Designing a minibinder against a Saccharophagus degradans response regulator receiver

Target, the response regulator receiver: MSVDKRFVVLIVDDDADDVFLARAAAQQAGIPVELISVENGDELYGFLNQKGRYAGVRRPDLILLDLNMPVIDGRQVLQELKQPDGEFRSIPIVVHTTSGSPDDVKFCYEAGANSYLVKSADFNQLKSAMDNLLKYWFVTVYHP

Starting binder, 79 residues: SEEEERLRKKAQKRVKKFAKKALDNGDTLEELLVKLADRGNQVKQAYEQRPNLSDQELVYLYFLVIFYKQRIEEVIAAL

Predicted complex (target, then binder):
């Protein structure tokens, strides 16, 4: 039943260390999740469209999106995923980025982000953020 | 071992890439030092907590701690 099903969290982030540390933090959260990462928009859309090595992989239950990526701006990715009548607009998107800019926060919420987290350099804060994020989306609320 | 050496080289390249990215973005050595100290603390905290990672991942994490510390010392010496 649902105990055997693992939620899929897709991390969209080009920083391999941030991805690795997020995985380490999530392992301590106690909620069974599959963390899959992509580092750019081409990989993201390959994943979402189940192309190539992503054939047979379930769509993500949550996207953790970095804004500052070198080839494709995460702000543009957010707008594209949340476009009206878009195929992927129902997937919750949590922005997780270094920017604490009020303009970025406002833009992301207006574009349809479900929440906005600023990356912490403190691993304990990262653990707490990951624990809170996973509990909220996969235990507390009804997931779409 | 051969796997241990692979993980060591991977961690070393990762730290070099982290530092290069900061410098390519125009960071001063002092700004780079802050970023290195922040990431170094983060990886050290993670390692000390022995998260439920595979043995290979823990070895990789250990080398990250070592190489961030080494890079910090190199930047301090360059200031």
């Amino acid at each position: 039943m649902s105990v055997d099903k693992r939620f899929v969290v897709l991390i969209v982030d080009d920083d391999a260390d941030d991805v690795f540390l997020a995985r380490a933090a999530a392992q301590q959260a106690g909620i069974p999740v599959e963390l899959i990462s992509v580092e750019n928009g081409d990989e993201l859309y390959g994943f979402l469209n189940q192309k190539g090595r992503y054939a047979g992989v379930r769509r993500p239950d949550l996207i953790l999106l970095d804004l500052n990526m070198p080839v494709i701006d995460g702000r543009q990715v957010l707008q594209e995923l949340k476009q009206p009548d878009g195929e992927f607009r129902s997937i919750p998107i949590v922005v997780h980025t270094t920017s604490g800019s009020p303009d970025d926060v406002k833009f992301c919420y207006e574009a349809g982000a479900n929440s906005y987290l600023v990356k912490s350099a403190d691993f304990n804060q990262l653990k707490s953020a990951m624990d809170n994020l996973l509990k909220y989306w996969f235990v507390t609320v009804y997931h779409p | 071992s051969e796997e241990e050496e692979r993980l060591r080289k991977k961690a070393q390249k990762r730290v070099k890439k982290f530092a290069k990215k900061a410098l390519d973005n125009g960071d001063t050595l002092e700004e780079l030092l802050v970023k290195l100290a922040d990431r170094g603390n983060q990886v050290k905290q993670a390692y000390e907590q022995r998260p439920n990672l595979s043995d290979q991942e823990l070895v990789y994490l250990y080398f990250l701690v070592i190489f961030y510390k080494q890079r910090i010392e190199e930047v301090i010496a360059a200031l």

The target site combines an acidic stretch (D14, D15, D17, D18), a hydrophobic patch (F20, L21, A24, F123) and a loop (S120 to D122). The binder faces it with three helices and the loop between helices 2 and 3. All structures and outcomes here are computed rather than measured, so read every binding effect as a prediction. Each mutant adds binder substitutions to the best design so far and is compared with it.

1. Binder loop residue L53 rests against target A24, and E57 in helix 3 against target F20. Is L53I+E57I predicted to compromise binding? Result: Yes, it compromises it. The mutant cannot be placed reliably on the target, so no contacts are available to explain the loss.

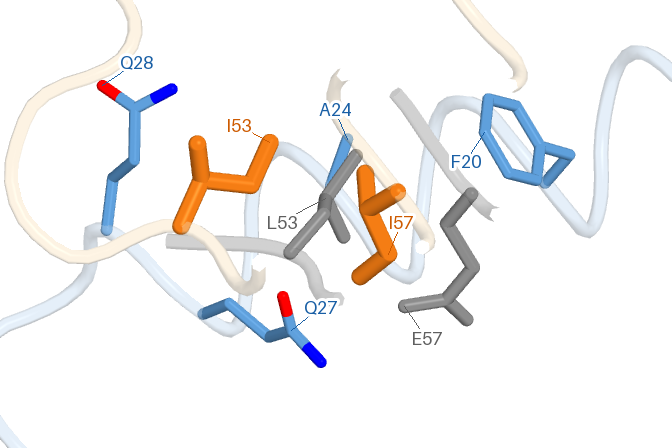
L53I+E57I near target F20 and A24, with old side chains gray, new ones orange and target residues blue. Dashes in these pictures mark polar contacts in a single prediction; only those that persist from model to model count as bonds in the text.

2. Binder R39 in helix 2 forms salt bridges with target D15, D17 and D18 and touches L21, while the binder's loop residue P51 meets target A24 and Q28. Is R39N+P51Q expected to bind tighter, looser or the same? Result: Much looser. No dependable complex emerges. Neutral asparagine cannot keep the salt bridges, a likely cost, though removing proline may also matter.

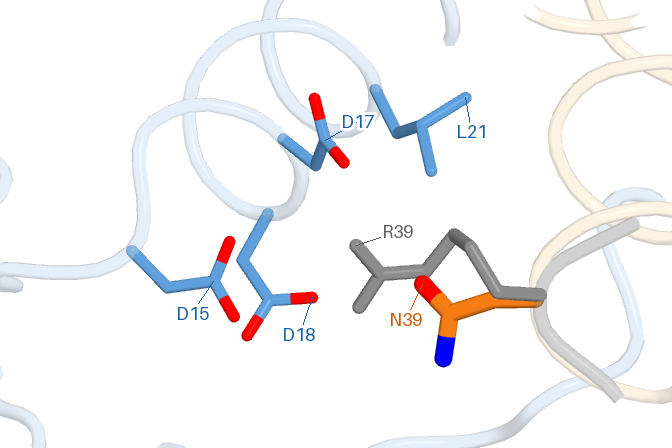
R39N overlaid on the earlier pose, with target D15, D17, D18 and L21.

3. Binder R14 in helix 1 pairs with target D15 and D17 and touches A16, while the binder's loop residue N52 grazes target Q27. What is the predicted net effect of R14L+N52S? Result: A net loss in binding. Placement is uncertain, but leucine plausibly suits these aspartates less well than positive arginine does.

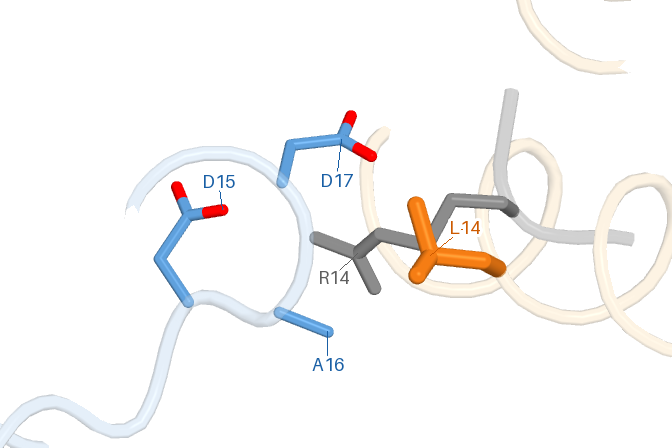
R14L beside target D15, A16 and D17.

4. In binder helix 2, D38 touches target A121 and A46 touches target F123. Which way does D38M+A46F shift predicted affinity? Result: Sharply downward. The binding mode is unresolved. Phenylalanine may crowd the space around position 46, but its effect cannot be separated from the methionine's.

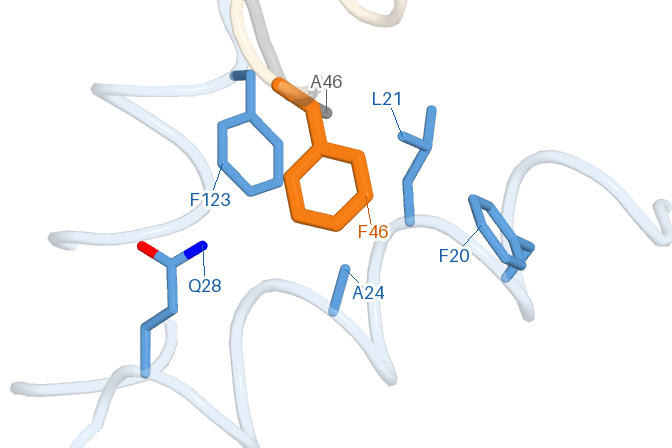
A46F among target F20, L21, A24 and F123.

5. Also in binder helix 2, N41 brushes target A121, while A46 lies against target F123. Is N41R+A46S expected to compromise binding? Result: Yes, severely. With no trustworthy model of the complex, one possibility is that polar serine suits the hydrophobic patch poorly. The starting binder remains the best design so far.

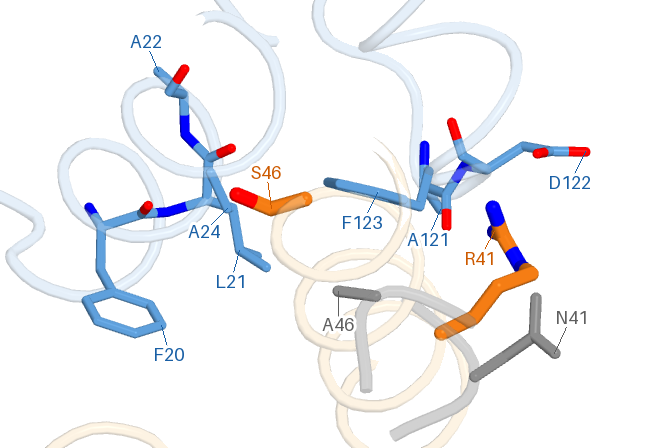
N41R+A46S overlaid on the earlier pose, near target L21, A121 and F123.

6. Binder Q42 in helix 2 touches target L21, A121 and F123 and hydrogen-bonds to the S120 backbone, while binder A46 meets target F123. What is the verdict on Q42L+A46L: tighter, looser or the same predicted binding? Result: Tighter, and both substitutions carry forward. Binder L42 gives up the hydrogen bond but nestles against target L21, A121, D122 and F123, and binder L46 reaches target L21 and A24 as well as F123. The leucines probably cover the hydrophobic patch more fully, though neither can be credited alone. Elsewhere, binder K21 gains a hydrogen bond to the target N68 backbone and binder Y60 to target D17, while binder R39 loses its bridge to D17.

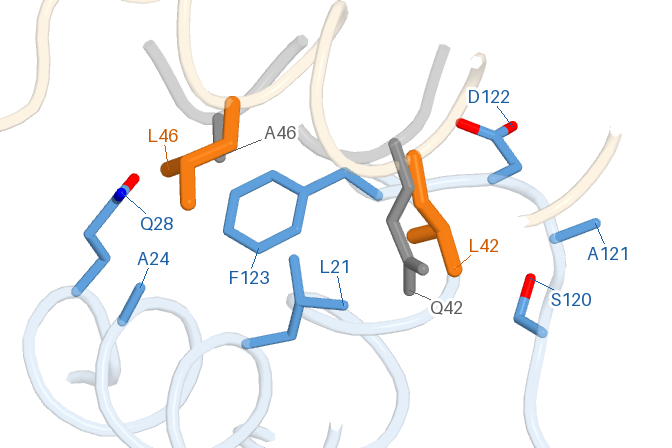
Q42L+A46L with target L21, A24, S120, A121, D122 and F123.

7. Binder Q49 in helix 2 leans on target F123 and hydrogen-bonds to N124 and K127, and binder L53 now meets target F20. What net effect is computed for Q49R+L53M? Result: A large net loss in binding. The mutant has no well-defined placement. Arginine may disrupt the hydrogen bonds and be repelled by target K127.

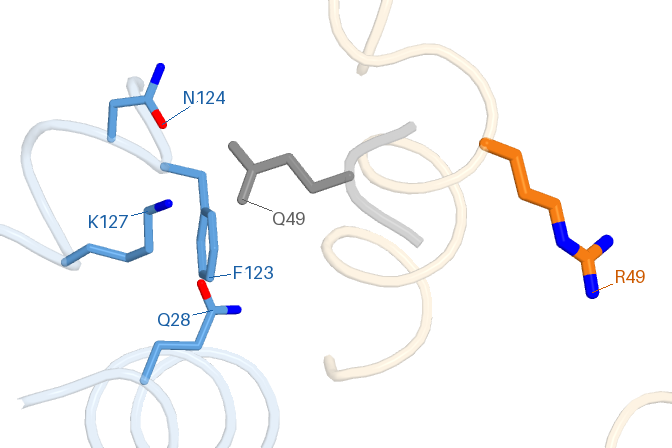
Q49R overlaid on the earlier pose, with target F123, N124 and K127.

8. Binder D38 touches target A121, and binder Q49 engages target F123, N124 and K127. In which direction should D38L+Q49W shift affinity? Result: Downward; predicted affinity drops steeply. The new contacts are unknown, but bulky tryptophan probably cannot reproduce the bonding of glutamine's amide, which both donates and accepts hydrogen bonds.

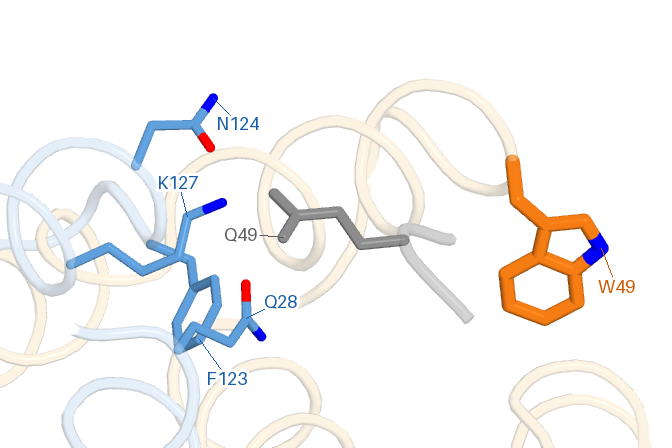
Q49W overlaid on the earlier pose, with target F123, N124 and K127.

9. In the binder loop, P51 now only skims target Q28, and N52 has no lasting target contact. Is P51T+N52G predicted to compromise binding? Result: No, it is an improvement, and both substitutions are kept. Binder T51 settles against target Q28, and binder G52 grazes target Q27. Binder N41 gains a hydrogen bond to the target A121 backbone and binder L42 reaches target S120, although binder Y68 loses its hydrogen bond to target D17. A more flexible loop may let helix 2 seat better.

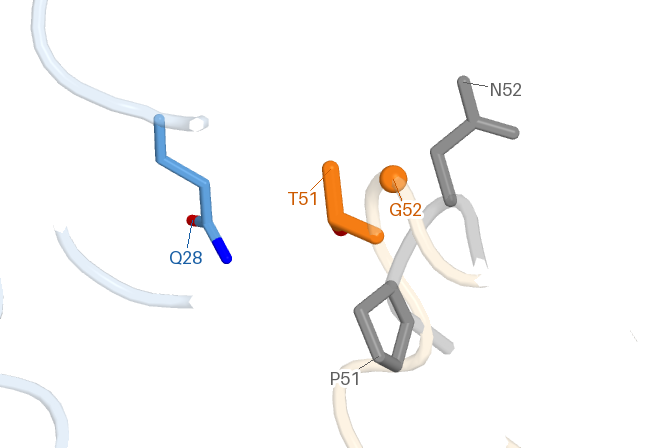
P51T+N52G beside target Q28.

10. Binder L42 lies against target L21 and S120 through F123. Its helix 2 neighbor Q45 touches target D122 and F123, hydrogen-bonding to the former and to the latter's backbone. Is modeled binding tighter, looser or the same with L42K+Q45F? Result: Far looser. No reliable arrangement is found. Lysine may bury a charge among hydrophobic groups, and phenylalanine cannot make glutamine's hydrogen bonds.

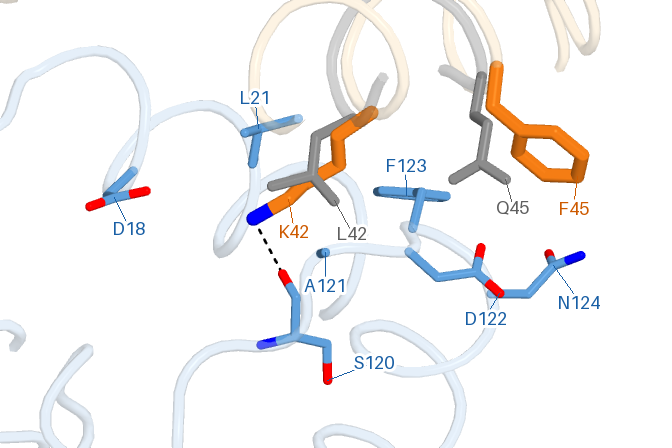
L42K+Q45F near target L21, A121, D122 and F123.

11. Binder R39 bridges to target D15 and D18 and touches L21, while L61 in binder helix 3 rests on target F20. What is the expected net effect of R39K+L61E? Result: A large net loss in binding. The complex is too uncertain to read. Lysine may span the aspartates less well than arginine, and glutamate is probably a poor partner for the aromatic ring.

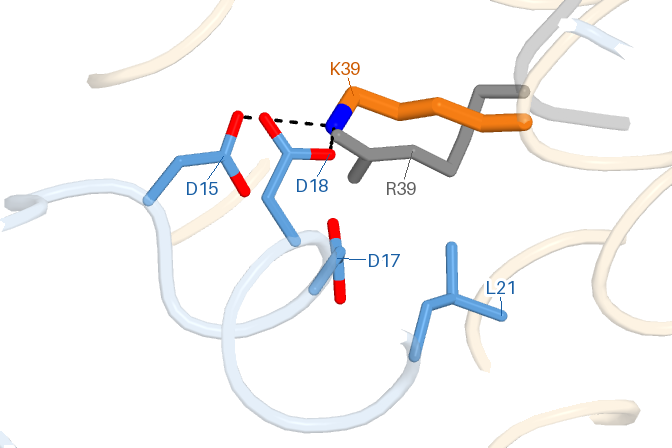
R39K with target D15, D17, D18 and L21.

12. Binder F18 in helix 1 brushes target D15, and binder L42 sits between target L21 and the segment from S120 to F123. Which way does F18Q+L42M move computed affinity? Result: Sharply downward. Binder Q18 hydrogen-bonds to target D15 and D17, and binder M42 keeps leucine's partners and adds target L126. Binder R14 and R39 also gain salt bridges. Binder Y60 loses its hydrogen bond to target D17 and its contact with F20, which may hurt, but the contacts do not explain so large a drop.

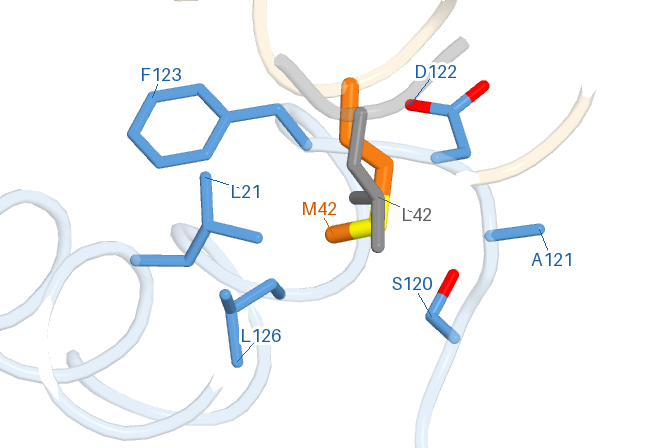
L42M among target L21, A121, F123 and L126.

13. Neither N25 in binder helix 1 nor F63 in binder helix 3 touches the target consistently. Is N25R+F63Y expected to compromise binding? Result: No, it improves it, and both substitutions carry forward. Binder R25 lies against target N68 and hydrogen-bonds to it, while binder Y63 still makes no lasting contact. Arginine's longer reach is a plausible reason, though an indirect contribution from tyrosine cannot be excluded.

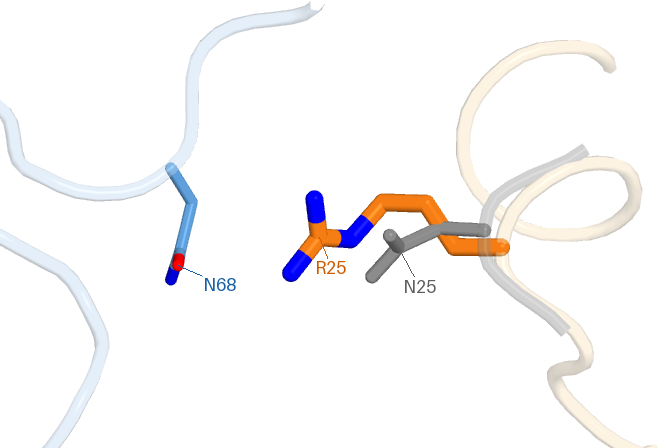
N25R beside target N68.

14. Binder K21 in helix 1 forms a salt bridge with target D14 and a hydrogen bond to the N68 backbone, while binder L61 touches target F20. What is the predicted verdict on K21Y+L61V: tighter, looser or the same? Result: Much looser. Binder Y21 trades those interactions for contact with target P70, and binder R25 no longer lies against target N68. Binder V61 still meets target F20, so losing lysine's polar interactions seems the likelier cause.

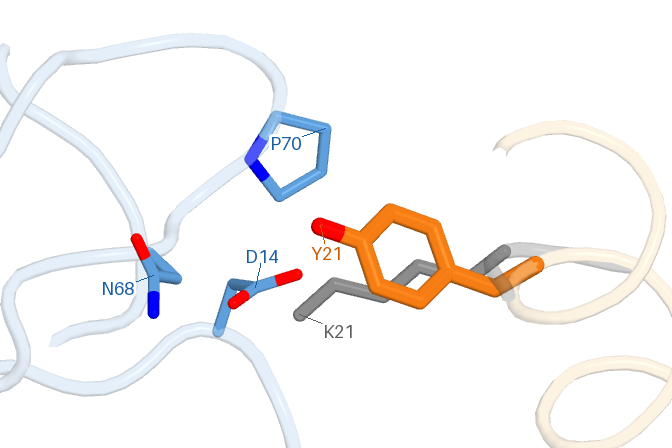
K21Y with target D14, N68 and P70.

15. Binder K21 again starts out bonded to target D14 and N68, with binder L61 on target F20. What net effect is predicted for K21N+L61I? Result: A large net loss in binding. The mutant's position on the target is unclear. Short, neutral asparagine cannot keep the salt bridge, and isoleucine's different branching may add to the cost.

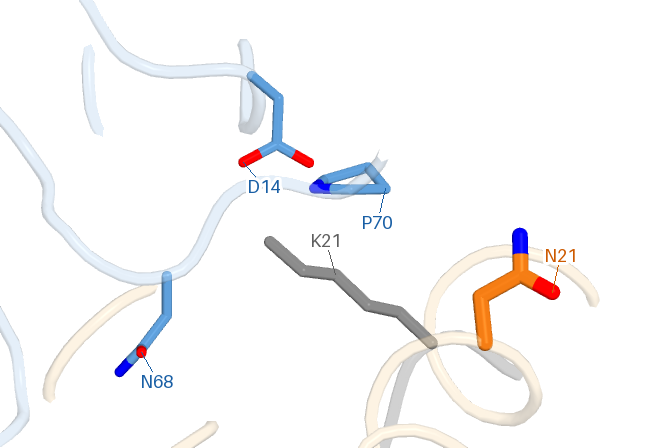
K21N overlaid on the earlier pose, with target D14, N68 and P70.

16. Binder R14 now rests against target D17, and binder L46 spans target F20, A24 and F123. In which direction does R14K+L46V shift predicted affinity? Result: Steeply downward. Binder K14 forms salt bridges with target D15 and D17, but binder V46 reaches only target F123. Binder N41 also loses its hydrogen bond to target A121, and binder Y60 its contact with target F20. Valine is probably too short to fill the patch, though it is not tested alone.

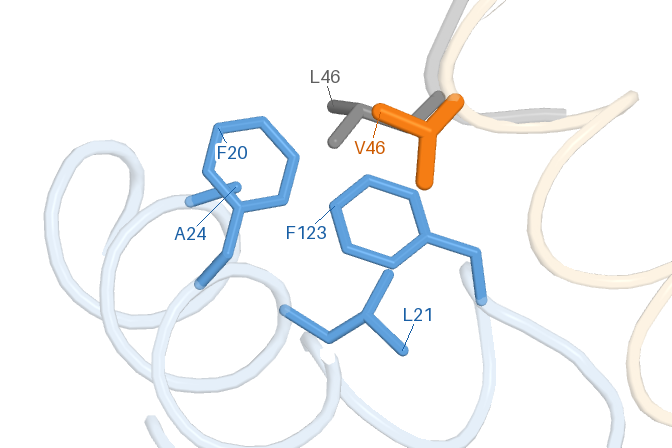
L46V among target F20, L21, A24 and F123.

The best design overall carries Q42L+A46L, P51T+N52G and N25R+F63Y. It is predicted to bind far better than the starting binder, and its interface is modeled with confidence.

Final binder: SEEEERLRKKAQKRVKKFAKKALDRGDTLEELLVKLADRGNLVKQLYEQRTGLSDQELVYLYYLVIFYKQRIEEVIAAL

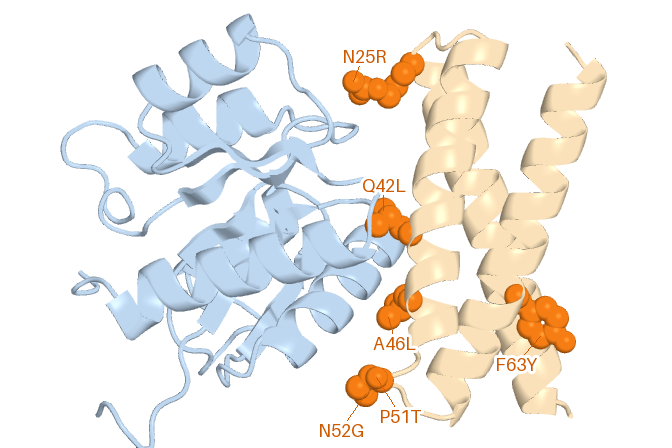
The final complex, with the target pale blue, the binder pale orange and side chains that differ from the start as orange spheres.

Because substitutions come in pairs, preferences at single positions are inferences. At the center, the predictions favor leucines at binder positions 42 and 46, together covering target F20, L21, A24 and F123, with binder L53, Y60 and L61 also gathered around target F20. Around this core they favor positive binder side chains: K21 for target D14, R39 for target D15 and D18, and R25 for target N68. They also favor keeping the binder amides N41, Q45 and Q49, which hydrogen-bond along target A121 to K127, and placing threonine and glycine at binder loop positions 51 and 52.

The predictions disfavor mutants with phenylalanine, serine or valine at binder position 46, lysine or methionine at 42, or replacements for binder R14, K21, D38, R39, Q49, L53 or L61. Even conservative swaps and added salt bridges can accompany large predicted losses, so new contacts look most useful when the existing hydrophobic fit is preserved.